The target was Prp, a ribosomal processing cysteine protease from Treponema, or possibly one domain of it. The site was a largely helical surface, hydrophobic with scattered charges and bordered by strands and loops. The starting design was a 66-residue minibinder with three helices.

Target sequence: MLLEVGDRGQFLSAVASGHAARGTRGGDVVCAAVSVLLRTAVLGLERLGPQIEAADRGFLSFRVGGCPDSALALLCFTAEFLERGLRTLMQEYPSSVHLCVRRGVVCA

Starting binder: SNAFFNFFGPFPREVEEAAEELLAMIDRRLASASSPSDLSRIIEDANRMTLRFARRLERKAADADQ

A model of the two together, with the target as the first chain:
Amino acid sequence: MLLEVGDRGQFLSAVASGHAARGTRGGDVVCAAVSVLLRTAVLGLERLGPQIEAADRGFLSFRVGGCPDSALALLCFTAEFLERGLRTLMQEYPSSVHLCVRRGVVCA
Amino acid sequence: SNAFFNFFGPFPREVEEAAEELLAMIDRRLASASSPSDLSRIIEDANRMTLRFARRLERKAADADQ
């Protein structure tokens, strides 16, 4: 799981890759929990028209194109929600979730 | 289109329902949030809901294996 956050703390993108098609029952549960976090974020950012790329082979990419001033608070909340949610899953299910957070990313 | 298929696992209906429940709680409480600590509490409660979801699925899977 890669999470990219802007220099003001705003959500920019999330890329999730995993083994959804080949899971033990424990792995399937963790993938489902990660999916809940990502789906919640996508639904919460719906008005910003996020770009979503998904494949049945355990890949999801989800990105916003801009950060208007009126959306800054929402995007900051979304970044914090995702990071803290994923870190909680890492604590509860050790070795089942890997998270990389890149901060200060300049939006192209 | 809404491409949240089975790409993270075999529980697409459960994931959709859980995400809708989580968003409804978040939206309701963000509407009345007044401080950074309010936001942090919302996230903490969301994390508890997510863990309850995971434990519920663990029980479902265990029962199916019986």

Every structure and every gain, loss or tie described here was computed, not measured. Each candidate was compared with the parent, the best design at that point. Edited residues belong to the binder, and the residues they contact belong to the target.

## Candidate 1

The edits Ala19→Ser/Glu20→Asp/Leu23→Phe all lay in the binder's second helix. Ala19 had rested against target Arg39, Glu20 had grazed Leu43, and Leu23 had covered Thr40, Leu43 and Gly44. The candidate came out ahead in the prediction and became the parent. Ser19 hydrogen-bonded to Arg39, Asp20 formed a salt bridge with it, and Phe23 lay on Leu43 and Gly44. Supplying polar partners for the arginine may have helped, though no edit was tested alone.

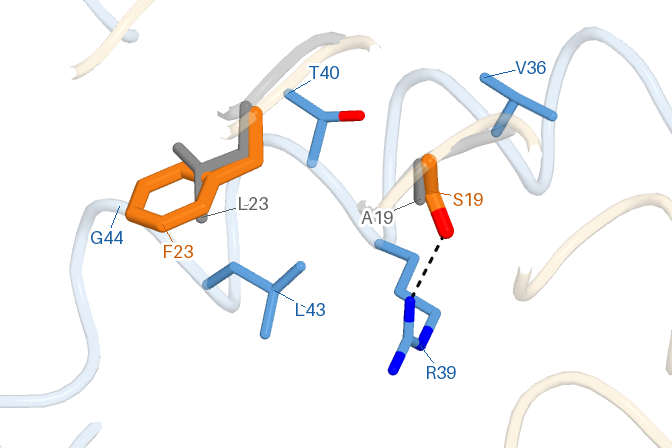
Ala19→Ser and Leu23→Phe near target Val36, Arg39, Thr40, Leu43 and Gly44, with old side chains gray, new ones orange and target residues blue. The close-ups each come from a single predicted structure, whose polar contacts are dashed; the text goes by what most predictions agree on, which may be fewer bonds.

## Candidate 2

Phe4→Leu/Ser19→Ala/Leu30→Phe altered a first-helix contact with target Leu38, Arg39, Val42 and Leu60, the serine bonded to Arg39, and a contact with Phe77. Computed binding was essentially unchanged, and the parent stayed. Leu4 touched Ile52 and Leu60, Ala19 lost the hydrogen bond, and Phe30 added Ala73 and Leu74. The serine's bond seemed dispensable, unless new packing offset its loss.

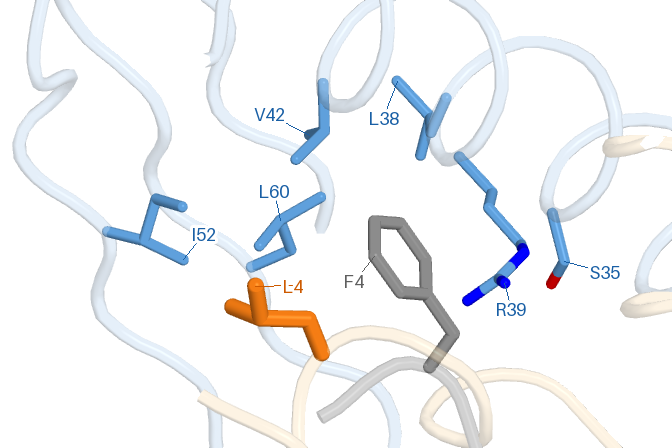
Phe4→Leu with target Leu38, Arg39, Val42, Ile52 and Leu60.

## Candidate 3

Before Phe8→Gln/Ser19→Glu/Leu51→Tyr, the loop residue Phe8 lay on target Ala16 and Ser35, Ser19 on Val36 and Arg39, and Leu51 on Thr88 and Glu92. The modelled interaction got much weaker. Gln8 made no lasting contact, neighbouring binder residues lost packing, and Tyr51 kept only Glu92. Glu19 paired with Arg39, but that probably could not offset the lost hydrophobic contact.

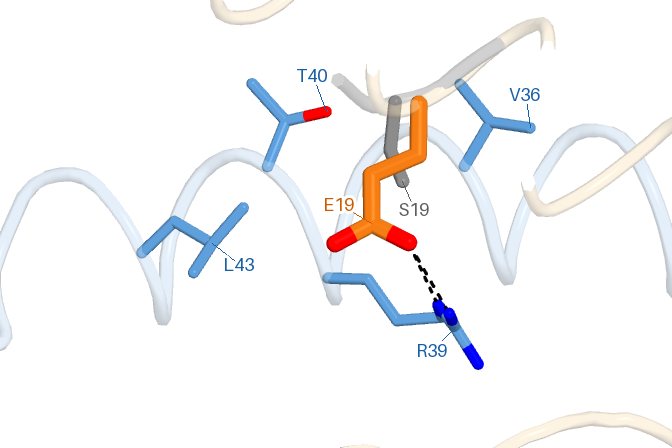
Ser19→Glu with target Val36, Arg39, Thr40 and Leu43.

## Candidate 4

Ser19→Ala/Thr50→Ile/Ala61→Leu changed the serine at target Arg39 and third-helix residues touching Leu37 and Arg25. The prediction was level with the parent, which was retained. Ile50 additionally reached Leu89, and Leu61 stayed on Arg25. Binder positions 16, 19 and 20 all lost polar bonds to Arg39, suggesting that these were expendable here or were compensated.

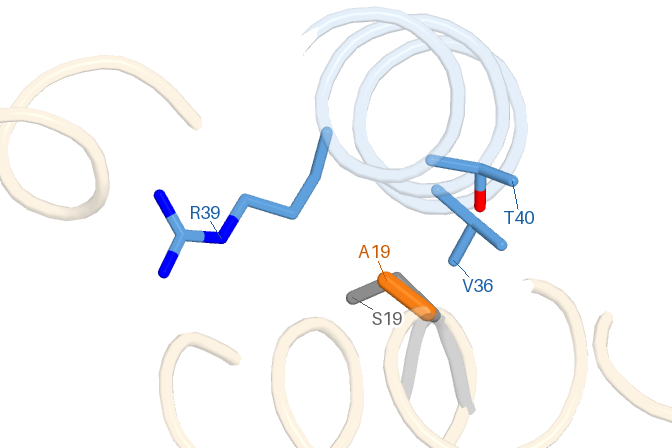
Ser19→Ala with target Val36, Arg39 and Thr40.

## Candidate 5

Ile42→Pro/Arg55→Tyr/Glu58→Asp spanned the third helix. Ile42 had touched target Phe77, Arg55 had formed a salt bridge with Glu92, and Glu58 had lain on Val29 and hydrogen-bonded to Tyr93. Computed binding went down. Pro42 left Phe77, Tyr55 offered Glu92 a hydrogen bond without a charge, and the shorter Asp58 no longer reached Tyr93. Any of these losses could have contributed, as could proline's tendency to disrupt helices.

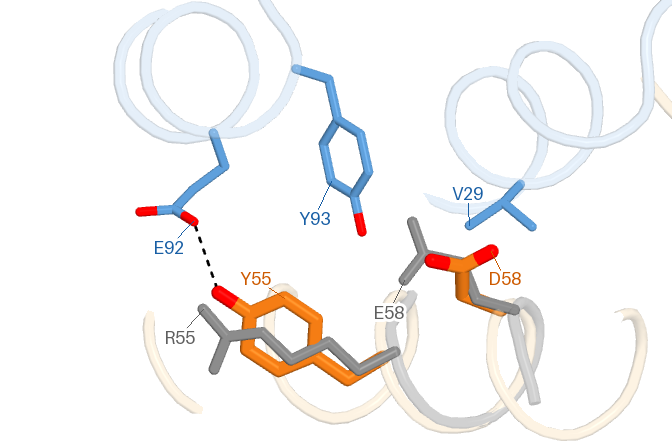
Glu58→Asp and Arg55→Tyr with target Val29, Glu92 and Tyr93.

## Candidate 6

Phe4→Leu/Phe23→Ala/Thr50→Ile replaced the ring beside target Leu38, Arg39, Val42 and Leu60, the ring over Leu43 and Gly44, and the threonine on Leu37. No clear change in affinity was predicted, so the parent stood. Leu4 kept Arg39 and Leu60, Ala23 kept Leu43, and Ile50 stayed on Leu37. Neither ring appeared essential.

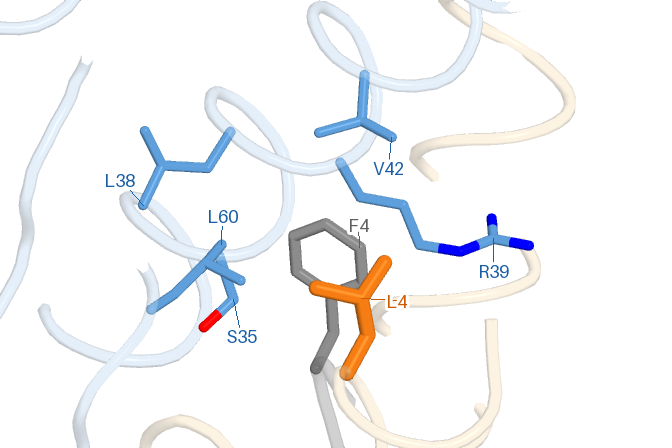
Phe4→Leu with target Ser35, Leu38, Arg39, Val42 and Leu60.

## Candidate 7

In Ile42→Leu/Ala46→Trp/Arg55→Gln, the original residues had met target Phe77, Phe81 and Glu92, respectively. The candidate came out far behind in the prediction. The binder could not be placed reliably, leaving its contacts unknown. Tryptophan may have been too bulky for alanine's space against Phe81, and glutamine lacked the charge to pair with Glu92.

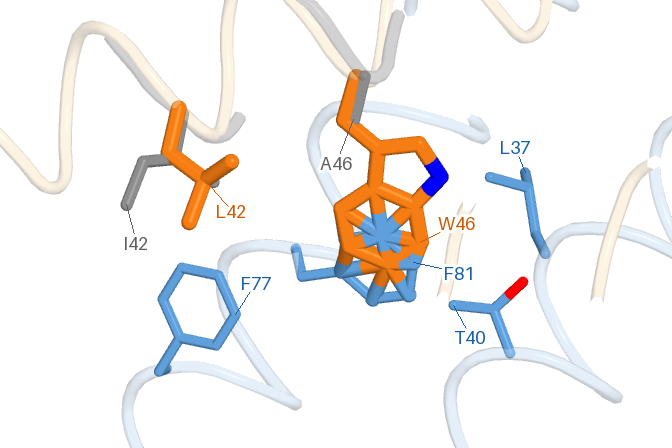
Ala46→Trp and Ile42→Leu with target Leu37, Thr40, Phe77 and Phe81.

## Candidate 8

Asp20→Glu/Leu22→Met/Asn47→Thr involved the acid paired with target Arg39, a leucine on Thr40 and Phe81, and an asparagine hydrogen-bonded to Thr88. The modelled interaction held steady, and the edits were not adopted. Glu20 preserved the salt bridge, Met22 added Val36, and Thr47 touched Thr88 without the hydrogen bond. Similar chemistry at each position probably explained the tie.

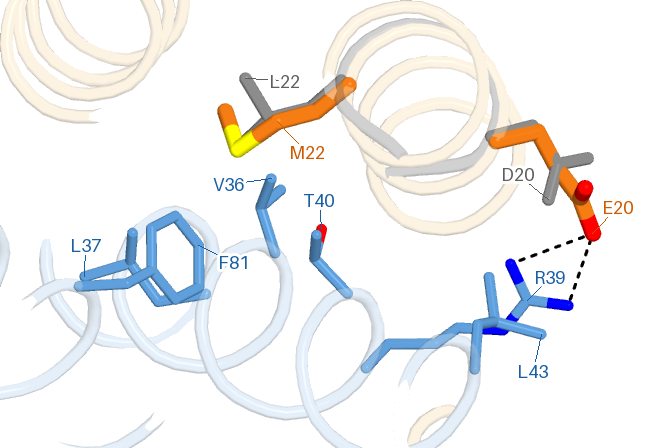
Leu22→Met and Asp20→Glu with target Val36, Arg39, Thr40, Leu43 and Phe81.

## Candidate 9

Ala3→Leu/Phe4→Tyr/Glu58→Ile altered both ends of the binder. Ala3 had brushed the target's strands, Phe4 had packed around Val42 and Leu60, and Glu58 had bonded to Tyr93. The edits were expected to reduce affinity. Leu3 and Tyr4 had no stable partners, the binder's loop lost contacts with Asp28 and Ser35, and Ile58 kept only Val29. Either the loosened N-terminal region or the missing Tyr93 bond could have been responsible.

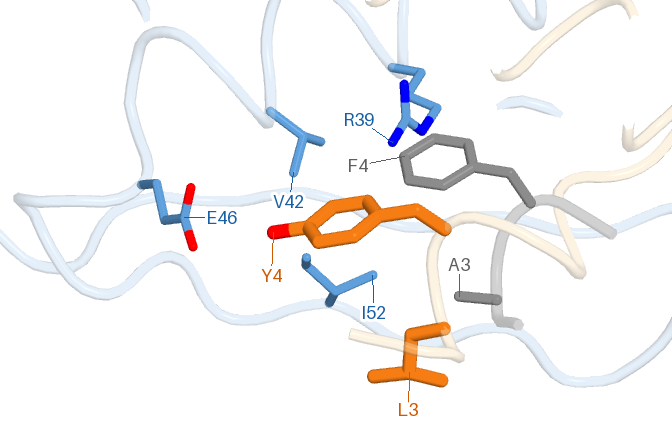
Phe4→Tyr and Ala3→Leu near target Arg39, Val42, Glu46 and Ile52, with the old binder laid onto the new pose.

## Candidate 10

Phe7→Ala/Ser40→Asn/Ala61→Arg changed a ring lying on target Ala16, Gly58, Phe59 and Leu60, a serine hydrogen-bonded to Arg84, and an alanine against Arg25. Computed binding went up, making this the new parent. Ala7 formed a backbone-to-backbone hydrogen bond with Gly58, Asn40 maintained a bond to Arg84, and Arg61 skimmed Gly26, Asp28 and Val29. Removing the ring may have let the backbones meet, though the gain could not be assigned to one edit.

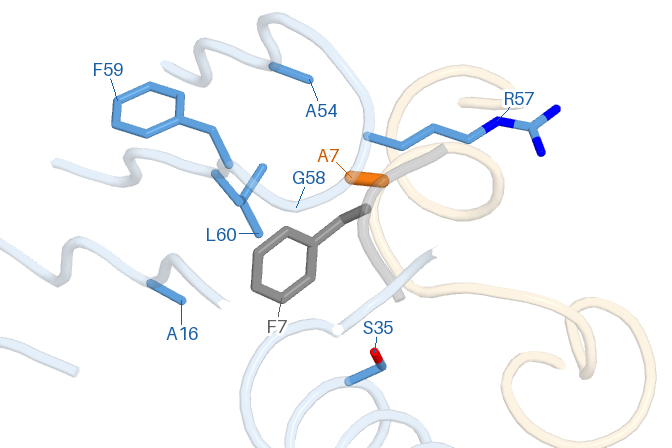
Phe7→Ala with target Ala16, Ser35, Gly58, Phe59 and Leu60.

## Candidate 11

Of the residues changed by Asn6→Gln/Ile26→Gln/Leu30→Phe, Asn6 had no regular partner, Ile26 touched target Phe77 and Phe81, and Leu30 touched Phe77. Predicted affinity stayed about the same, and the parent was kept. Gln6 remained free, Gln26 still lay on both rings, and Phe30 again reached Ala73 and Leu74. This end of the second helix seemed permissive.

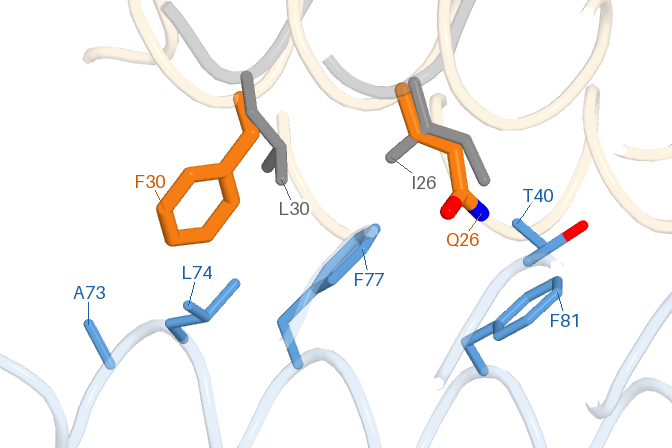
Ile26→Gln and Leu30→Phe with target Ala73, Leu74, Phe77 and Phe81.

## Candidate 12

Phe23→Tyr/Ile42→Phe/Asp65→Glu edited residues on target Leu43 and Gly44, on Phe77, and out of steady contact, respectively. The modelled interaction got weaker. Tyr23 preserved its contacts and Glu65 stayed unengaged, whereas Phe42 lost Phe77. Position 42 was thus the likeliest cause, suggesting that hydrophobicity alone did not suffice there.

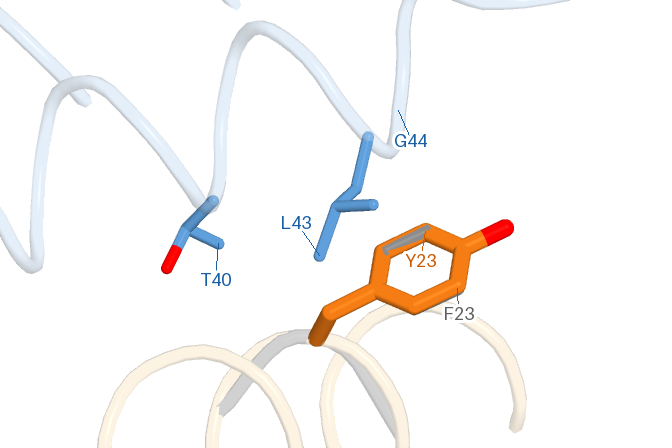
Phe23→Tyr with target Thr40, Leu43 and Gly44.

## Candidate 13

Before Glu16→Arg/Leu22→Tyr/Arg61→Tyr, Glu16 bonded to target Arg39 through the backbone, Leu22 sat on Thr40 and Phe81, and Arg61 lay lightly near Asp28. Computed binding fell sharply. Arg16 kept its bond, Tyr22 traded Phe81 for Val36, and Tyr61 made a backbone hydrogen bond with Arg25. The binder's bonds to Gly58 and Thr88 vanished. A positive charge beside Arg39, or a hydroxyl in hydrophobic surroundings, may have been costly.

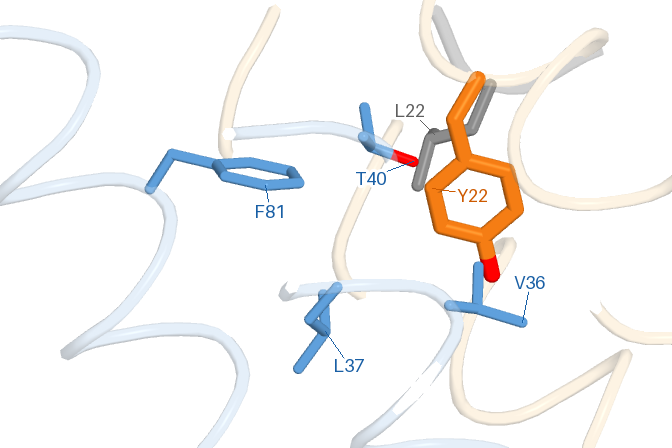
Leu22→Tyr with target Val36, Leu37, Thr40 and Phe81.

## Candidate 14

Phe4→Asn/Val15→Ala/Glu44→Gln affected packing on target Leu38, Arg39 and Leu60, packing on Ala32, Ser35 and Val36, and a marginal contact with Arg84. The candidate tied with the parent in the prediction and was set aside. Asn4 disengaged, while Ala15 and Gln44 made only faint contact. Binder Phe5 moved onto Val42 and Leu60, perhaps substituting for the missing ring.

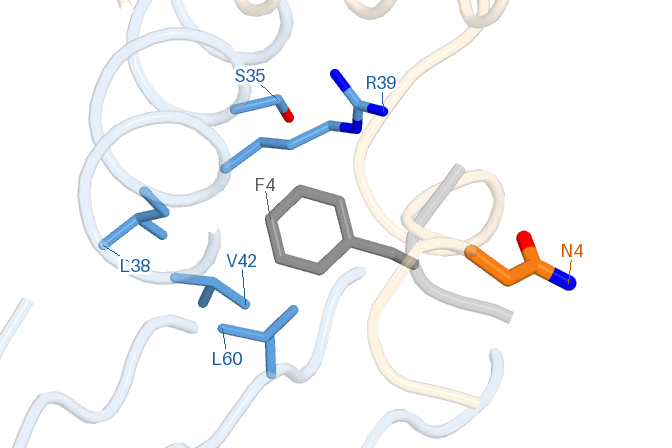
Phe4→Asn with target Leu38, Arg39, Val42 and Leu60.

## Candidate 15

Phe4→Leu/Pro10→Ile/Ile26→Val replaced the same phenylalanine, a loop proline on target Asp28, and the isoleucine on Phe77 and Phe81. Computed binding barely moved, leaving the parent in place. Leu4 had no persistent contact, Ile10 stayed on Asp28, and Val26 kept only Phe77. The contacts given up appeared to contribute little.

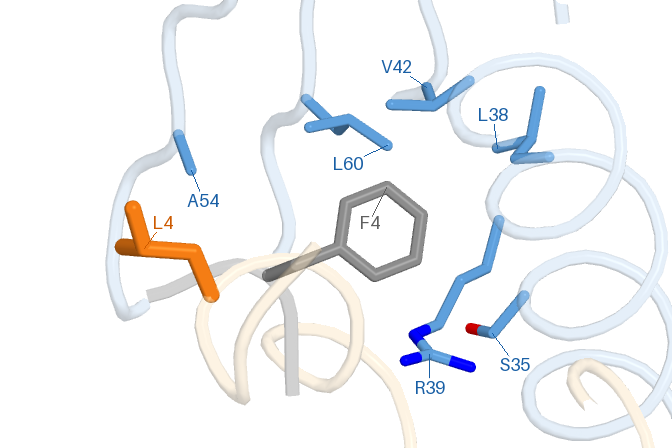
Phe4→Leu with target Leu38, Arg39, Val42, Ala54 and Leu60.

## Candidate 16

Asp20→Ser/Ile42→Glu/Arg55→Gln changed the residues forming salt bridges with target Arg39 and Glu92, and the isoleucine on Phe77. The combination was expected to reduce affinity greatly. Ser20 managed a hydrogen bond to Arg39, but Glu42 and Gln55 both lost their partners. Removing two charge pairs while putting an acid at a hydrophobic position probably compounded the cost.

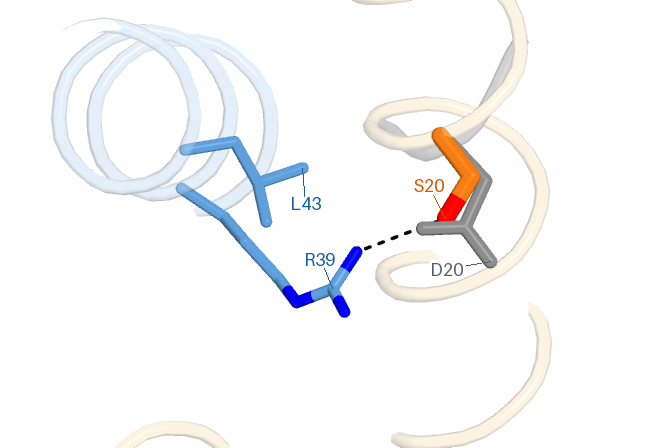
Asp20→Ser with target Arg39 and Leu43.

## Candidate 17

Ala7→Leu/Leu22→Phe/Ala54→Val enlarged the residues at target Gly58, at Thr40 and Phe81, and at Tyr93. The modelled interaction was about as strong as before, and the parent remained. Leu7 kept the backbone bond and covered Ser35, Phe59 and Leu60, while binder Phe8 shifted to Ser17 and Gly18, suggesting an exchange of packing with little net gain. Val54 added Val29. Phe22 lost Phe81 as Tyr22 had, so that loss alone was unlikely to explain candidate 13.

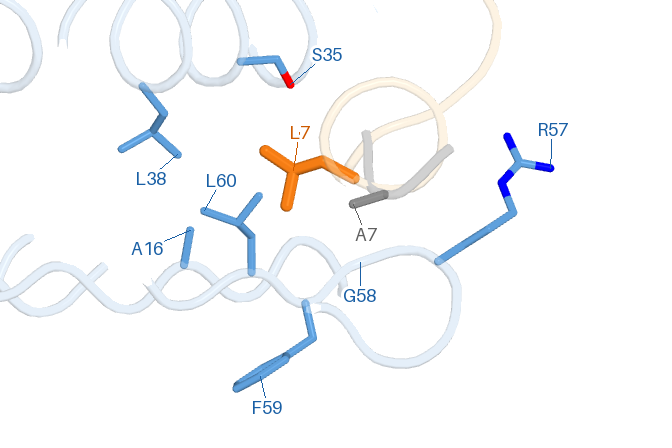
Ala7→Leu with target Ser35, Leu38, Gly58, Phe59 and Leu60.

## Candidate 18

Asp20→Val/Asn47→Glu/Glu58→Ile replaced the polar partners of target Arg39, Thr88 and Tyr93. In the prediction, the candidate finished well behind. Val20 only brushed Leu43, Glu47 exchanged the Thr88 hydrogen bond for a salt bridge with Arg84, and Ile58 touched Val29 and Tyr93 without bonding. One new charge pair apparently could not replace the lost polar interactions.

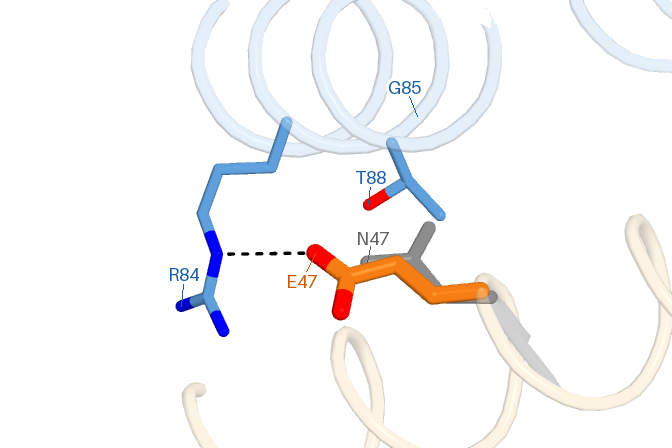
Asn47→Glu with target Arg84, Gly85 and Thr88.

## Final design

Candidate 10 was the best overall, with a confidently modelled interface and stronger predicted binding than the starting design. It carried Phe7→Ala/Ala19→Ser/Glu20→Asp/Leu23→Phe/Ser40→Asn/Ala61→Arg.

Final binder: SNAFFNAFGPFPREVEEASDELFAMIDRRLASASSPSDLNRIIEDANRMTLRFARRLERKRADADQ

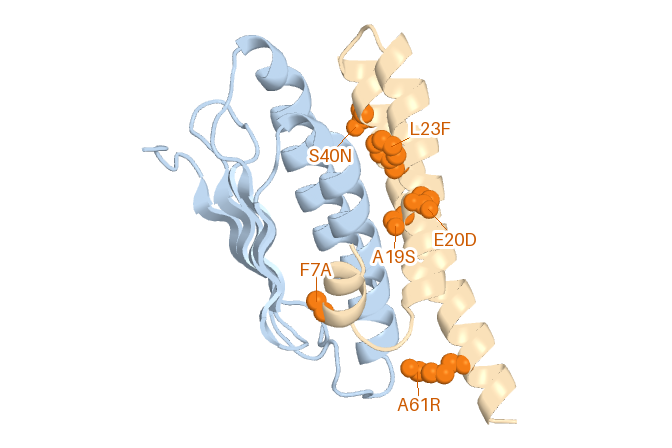
The final complex, with the target pale blue, the binder pale orange and the side chains that differ from the start as orange spheres.

## What the predictions favored

The predictions favored hydrophobic coverage of the target's helices, with polar partners for nearby charged and hydroxyl groups. Binder Leu22, Ile26, Ile42, Ile43 and Ala46 covered target Phe77 and Phe81, while binder Phe11, Val15 and Phe53 covered the stretch from Ala32 to Val36. Binder Phe8 packed against the target, and Ala7 bonded to Gly58 through its backbone.

Every candidate that replaced Ile42, Arg55 or Glu58 fell behind in the prediction. This argued for isoleucine against target Phe77, a positive charge facing Glu92 and a long hydrogen-bonding side chain reaching Tyr93, although none was isolated and position 55 never changed without 42. Near target Arg39, the models favored an acid at binder position 20 and a small residue at 19. Positions 4, 23, 26, 30 and 50 accepted some substitutions without a clear gain.

The largest predicted losses, all from combined edits, advised against a polar residue at 8, a positive charge at 16, glutamate at 19, 42 or 47, tyrosine at 22, 51 or 61, and bulk at 46. New salt bridges did not rescue designs that had given up existing contacts.